# Side-chain replacements in a minibinder for a PTS EIIA component

The target is the bacterial ascorbate-specific PTS system EIIA component.

Target sequence: MLLQDILDNHLTSYHTSFSTWQEAIQGCGETLIQEGFIDERYVEAIIQCVTEYGPYIVLVKDVAMPHSTLGAEGVYKTGIGFMKVETPVVFDEHDREKDARLFFTLAAVNSDQHLENMMQLSELLMNEEIVRDLLEVQNDDDLRKVIEKYN

Starting minibinder: MTLEEVLEEAREAFREVREEIRENGDTPEAKRRFRIEIRMLYAIGLHLLYQAYIEEIEEEGVSEELEREYREALERLRELMEEAFEVLDQ

The predicted pose of the binder on its target:
């Protein structure tokens, strides 16, 4: 259960806003670093990828999936982090469909586990009602209510 | 897998998605699901291309030709994604 695992691993965070998308990506990594899943090299790799390829991590309006395409350097444990931001993070001033408020940061120690993370997240995000409810979450108690509603 | 093999699998996956979009992609709900699928296929392709590139470096070493092939593969993958979005958004 993806959301329950995120909660149990202490990989949730909640913010009002960030000044830049680079700071938002750094924010996405904070709990993963604190809990020993990644170090700052992985966060730097994600920023490098978004800079080079554009905001490929934005899947649909409101939802981003931060991950590096440069392998698993700086990753020690496999998991997914969840960050909610109240003010949309702007990745491209000329394309506001790339704004994001929900950030699912993928960390995996190998290719198979990375692909598994992506498939789990894809399945979650296909449910439009879950995503709508997640946009209203402001703390772990709210997240628990969403988990209970869809279990 | 080689870079060329990853690209061929990506071509097939995106071809199937384009066909599914043409058959089932008319509602806003369907368009949202296909948008997620297209982005996921692109992300998977980026991952697999990098894996293939690193494996070739480990076997044969770094070269300007291999780097060029990798960059060309990345560009072709992006084109596949954009082509799928064009079908979705028509």
């Amino acid at each position: 259960m993806l959301l329950q695992d995120i909660l149990d691993n202490h990989l949730t965070s909640y913010h009002t806003s960030f000044s830049t998308w680079q700071e938002a990506i750094q924010g996405c990594g904070e709990t993963l670093i604190q809990e020993g899943f990644i170090d700052e090299r992985y966060v730097e790799a994600i920023i490098q990828c978004v800079t080079e390829y554009g905001p490929y991590i934005v899947l649909v309006k409101d939802v981003a999936m931060p991950h590096s395409t440069l392998g698993a350097e700086g990753v020690y444990k496999t998991g997914i982090g969840f960050m909610k931001v109240e003010t949309p993070v702007v990745f491209d001033e000329h394309d506001r469909e790339k704004d994001a408020r929900l950030f699912f940061t993928l960390a995996a120690v190998n290719s198979d586990q990375h692909l598994e993370n992506m498939m789990q997240l894809s399945e979650l995000l296909m449910n439009e009602e879950i995503v709508r409810d997640l946009l209203e979450v402001q703390n772990d108690d709210d997240l628990r209510k969403v988990i209970e509603k869809y279990n | 897998m080689t870079l060329e093999e990853v690209l061929e699998e990506a071509r097939e996956a995106f071809r199937e998605v384009r066909e599914e979009i043409r058959e089932n992609g008319d509602t806003p709900e369907a368009k949202r699901r296909f948008r997620i699928e297209i982005r996921m296929l692109y992300a998977i392709g980026l991952h697999l291309l990098y894996q293939a590139y690193i494996e070739e470096i480990e076997e044969e070493g770094v070269s300007e030709e291999l780097e060029r092939e990798y960059r060309e593969a990345l560009e072709r993958l992006r084109e596949l994604m954009e082509e799928a979005f064009e079908v979705l958004d028509q």

All the structures and changes in binding described here are computed predictions, not measurements.

1. Arg39Ile, in the binder's second helix, ranks worse than the starting design. Arginine lies against the target's Leu59, with its positive charge near the target's Lys98. Isoleucine keeps the Leu59 contact and removes the like charge, but that apparently does not make up for a short, branched, nonpolar side chain beside this loop.

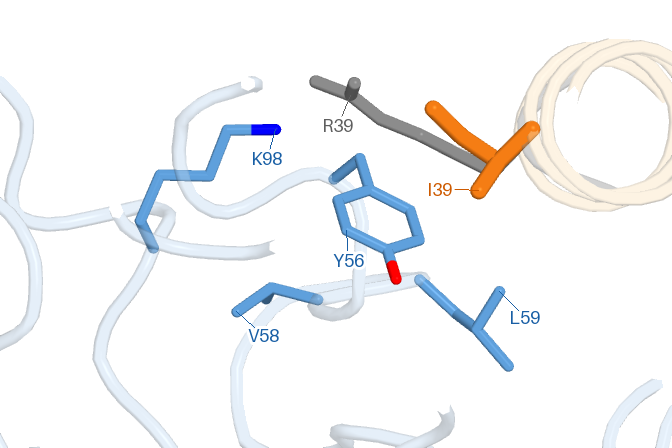
Arg39Ile near the target's Leu59 and Lys98, with the old side chain gray, the new one orange and target residues blue. In every panel, a dashed line is a polar contact in that particular model; some don't hold up in repeat predictions, and the text doesn't count them.

2. Tyr50Asp also ranks worse. The tyrosine, further along the same helix, covers the target loop at Thr69, Leu70 and Gly71. Aspartate hydrogen-bonds to Thr69 but reaches no further, and the binder's His47 and Gln51 lose contact with the target's Leu115 and Ser111, respectively.

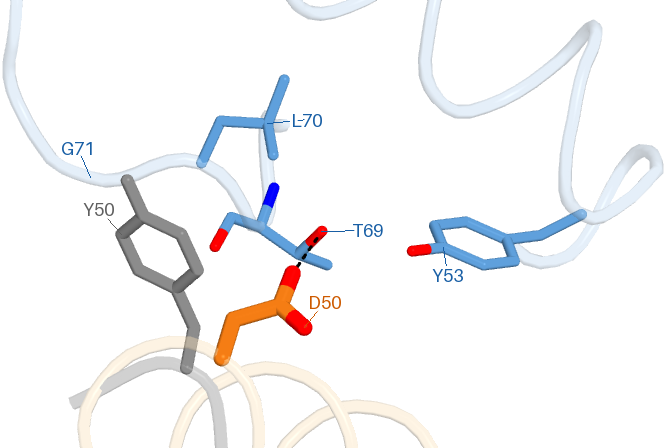
Tyr50Asp with the target's Thr69, Leu70 and Gly71.

3. With Tyr50Gln, the variant again ranks below the starting design. Glutamine touches the target's Thr69 and Leu70 and hydrogen-bonds to their backbone, but misses Gly71. Both polar replacements gain hydrogen bonding and still fall behind, suggesting that the ring's broad surface matters more.

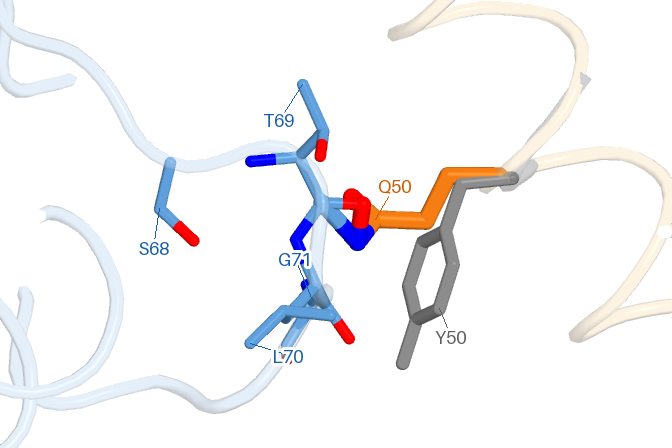
Tyr50Gln beside the target loop from Ser68 to Gly71.

4. Arg32Thr ranks worse. Near the start of the second helix, arginine hydrogen-bonds to the backbone of the target's Leu125 and rests against Glu128. Threonine only grazes the target's Val60 and Glu128, and is probably too short for this site. The binder's Glu29 moves against Glu128, without rescuing the variant.

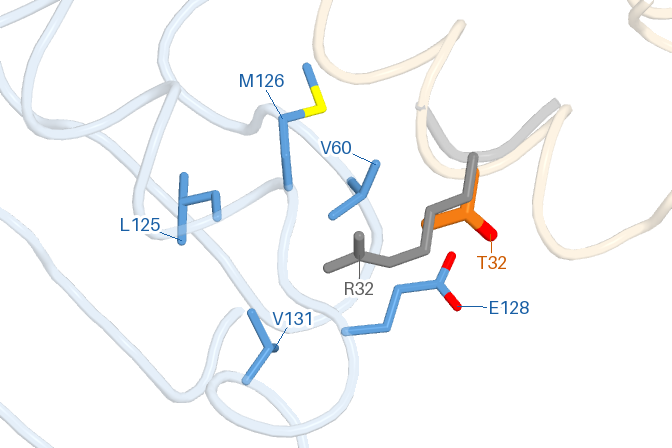
Arg32Thr with the target's Val60, Leu125 and Glu128.

5. Gln51Glu leaves the ranking essentially unchanged. Glutamine touches the target's Ser111, and the similarly sized glutamate hydrogen-bonds to it. The bond brings no evident gain, perhaps because water could satisfy these groups just as well. The starting design remains the current lead.

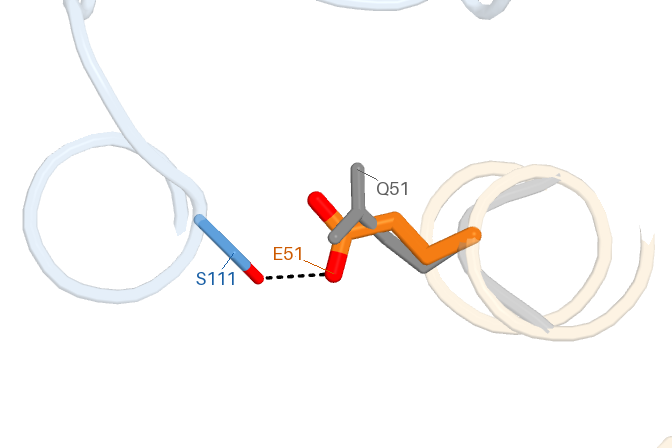
Gln51Glu next to the target's Ser111.

6. Ile36His ranks far worse. In the second helix, isoleucine nestles among the target's hydrophobic Val60, Leu125 and Met126. With histidine, the binder adopts a different pose, in which the ring hydrogen-bonds to the Leu125 backbone and touches Met126 and Glu128, leaving Val60. A polar ring seems a poor match for this greasy patch.

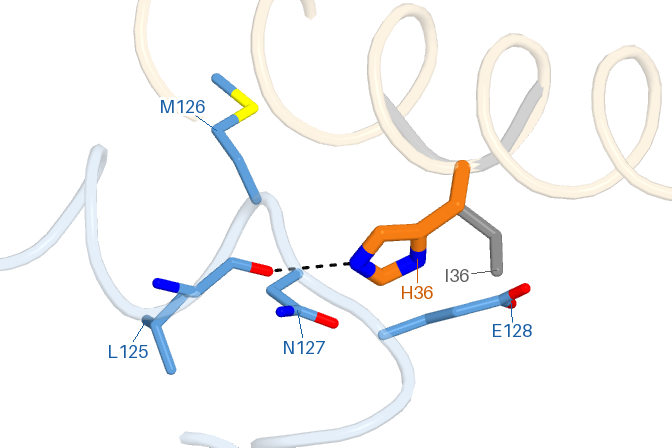
Ile36His with the target's Leu125 to Glu128, the old binder superimposed on the new pose.

7. Arg39Asn ranks better and becomes the current lead. Asparagine preserves the contact with the target's Leu59 and adds hydrogen bonds to the backbone of Val58 and Leu59. The binder's Met40 gains contact with the target's Leu59 and Met118, while the binder's Leu74 leaves the target's Tyr53. Isoleucine also removed the like charge near Lys98, so the backbone bonding is the likelier source of the gain.

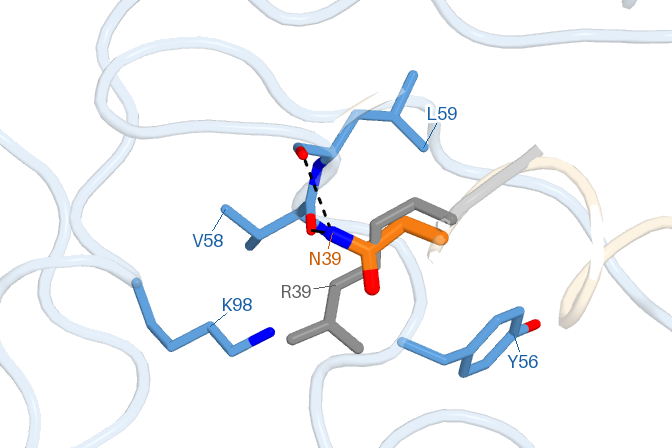
Arg39Asn with the target's Val58, Leu59 and Lys98.

8. Ala43Ser ranks level with the current lead. Midway along the second helix, alanine only brushes the target's Met65, His67 and Met118. Serine also comes near Tyr56 and Thr69, but engages none of them firmly. A salt bridge appears between the binder's Arg32 and the target's Glu128, yet the variant gains nothing and is set aside.

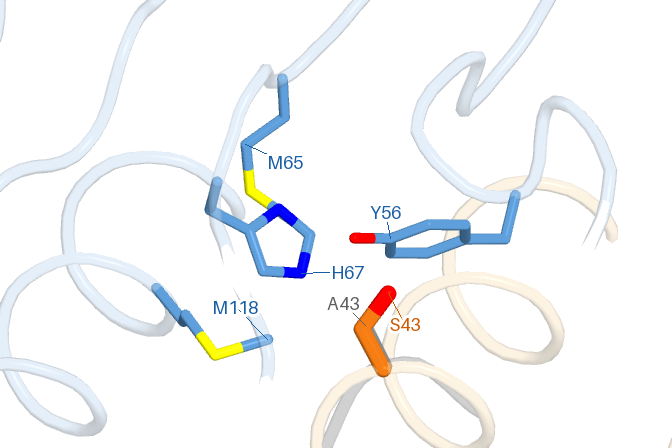
Ala43Ser among the target's Tyr56, Met65, His67 and Met118.

9. Gln51Asn makes no real difference to the ranking. The shorter amide trades glutamine's simple contact with the target's Ser111 for a hydrogen bond, and the binder's Tyr50 gains one to the backbone of the target's Leu70. As with glutamate, extra bonding does not lift the design, so Gln51 stays.

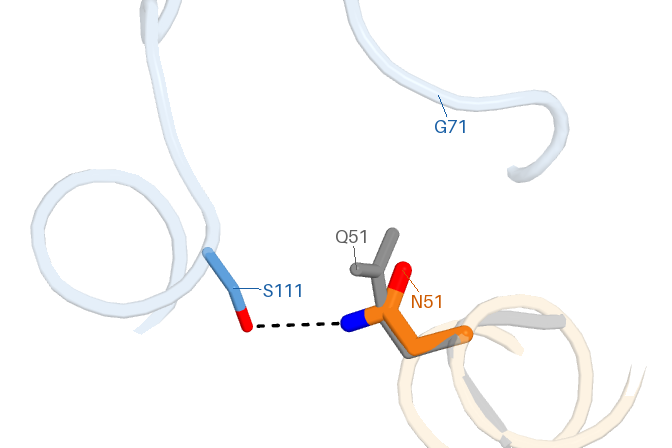
Gln51Asn with the target's Gly71 and Ser111.

10. The Tyr42Phe variant ranks alongside the current lead. Either ring leans from the second helix against the target's Tyr56, suggesting that the hydroxyl is dispensable. The binder's Leu74, in the third helix, regains contact with the target's Tyr53, to no clear benefit. Tyrosine is retained.

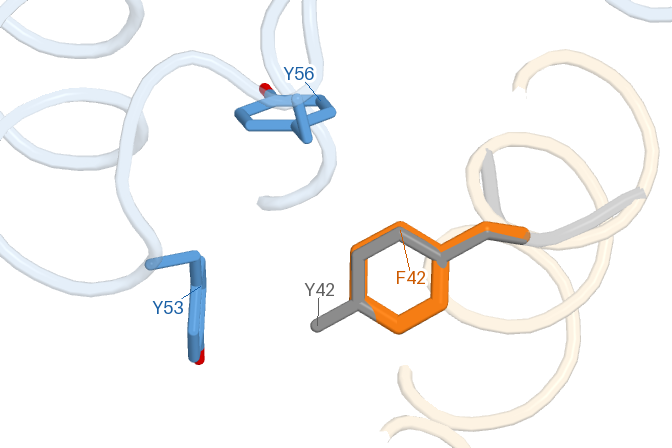
Tyr42Phe beside the target's Tyr53 and Tyr56.

11. Asn39Leu ranks worse. Leucine is close to asparagine in size and still touches the target's Leu59, but its side chain cannot hydrogen-bond to the loop backbone. The binder's Met40 loses its Leu59 contact, and new contacts from binder positions 32, 43 and 46 do not compensate. This supports the idea that the amide is what helps, and Asn39 stays.

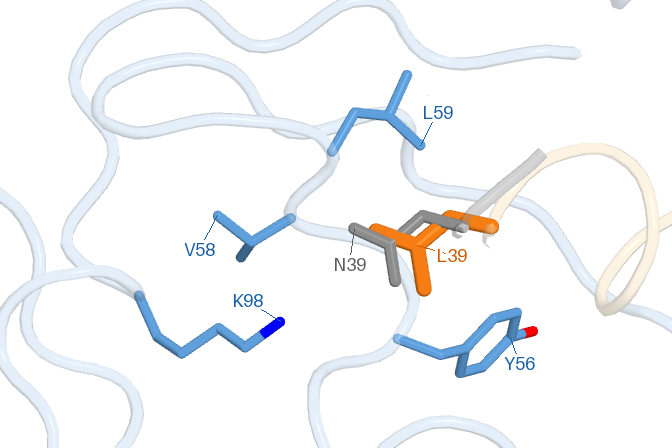
Asn39Leu with the target's Val58, Leu59 and Lys98.

12. Glu5Asp has no appreciable effect on the ranking and is not kept. This position lies in the binder's first helix, where neither acidic side chain makes lasting contact with the target.

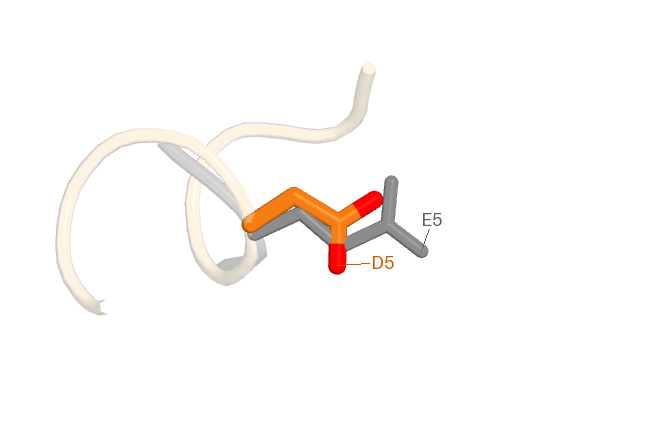
Glu5Asp, with no target residue close enough to be drawn.

13. Arg32Phe ties with the current lead. Phenylalanine gives up the hydrogen bond to the backbone of the target's Leu125, but spreads over Val60, Glu128 and Val131. Given the result with threonine, the position seems to need a large side chain, with nonpolar contact able to stand in for the bond. Arginine remains.

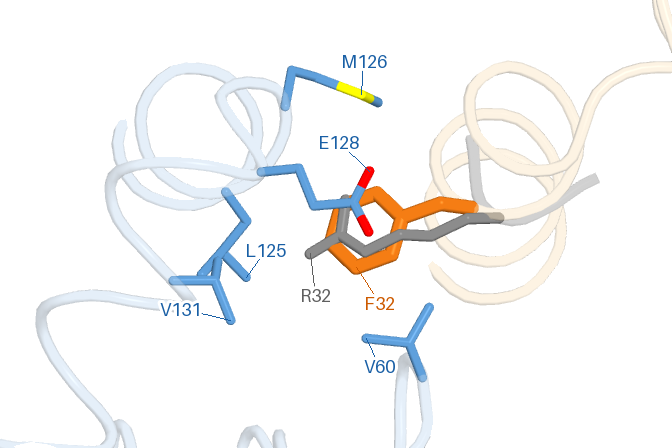
Arg32Phe with the target's Val60, Leu125, Glu128 and Val131.

14. Ala43Asn ranks better and takes over as the current lead, with Asn39 carried along. Where alanine hardly reached the target, asparagine sits against Met65 and His67 and hydrogen-bonds to His67 and the Tyr56 backbone. The binder's Leu48 also meets the target's Leu115. The amide appears to reach polar partners that serine was too short to engage.

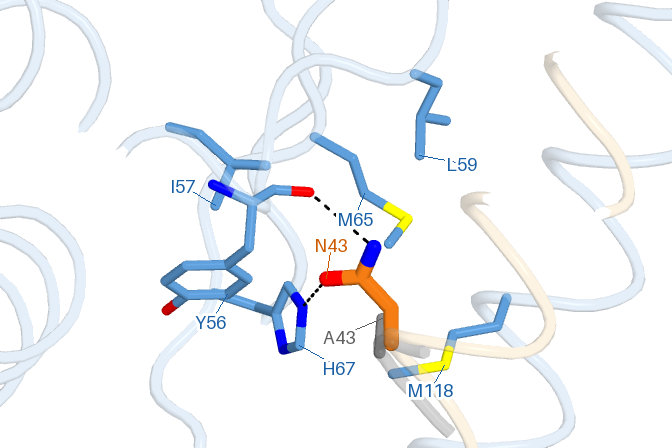
Ala43Asn among the target's Tyr56, Met65 and His67.

15. Ile36Gln ranks far worse and is dropped. Isoleucine's contacts with the target's Val60, Leu125 and Met126 give way to a complex too uncertain for new contacts to be read from it. Together with the histidine variant, this suggests that a hydrophobic residue here helps hold the binder in position.

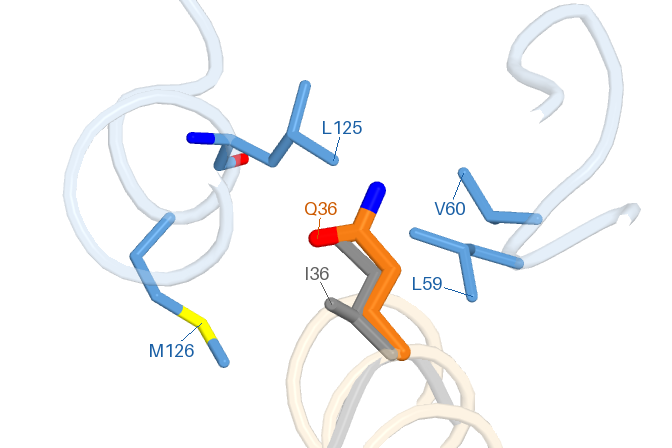
Ile36Gln with the target's Val60, Leu125 and Met126, the variant superimposed on the earlier design's pose.

The best design overall combines Arg39Asn and Ala43Asn. It ranks better than the starting design, and its interface is predicted with confidence.

Final minibinder: MTLEEVLEEAREAFREVREEIRENGDTPEAKRRFRIEINMLYNIGLHLLYQAYIEEIEEEGVSEELEREYREALERLRELMEEAFEVLDQ

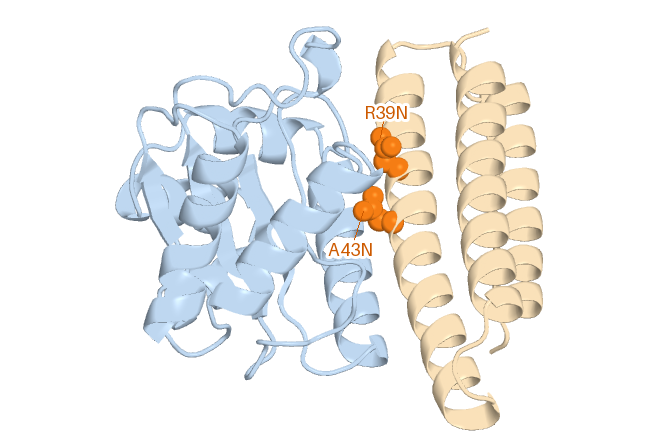
The final complex, with the target pale blue, the binder pale orange and side chains that differ from the start as orange spheres.

The predictions favor a binder whose second helix carries the interface, with hydrophobic contacts flanking well-placed amides. Ile36 suits the target's Val60, Leu125 and Met126 patch, and Tyr50 covers the target loop from Thr69 to Gly71. Between them, Asn39 bonds to the target's Leu59 backbone, and Asn43 to its Tyr56 backbone and His67. Binder position 32 does best with a large side chain, arginine or phenylalanine, while position 42 accepts either aromatic ring tried and position 51 tolerates several polar residues.

The binder's Arg33, Met40, Ile44, Leu46, His47 and Leu48 also contact the target, but were never replaced, so their preferences are unknown. The predictions argue against polar residues at binder position 36, smaller polar ones at 50, a short side chain at 32 and aliphatic ones at 39. Added hydrogen bonds accompany a better ranking where they engage the target's loops without giving up existing packing, though a new bond alone is no guarantee.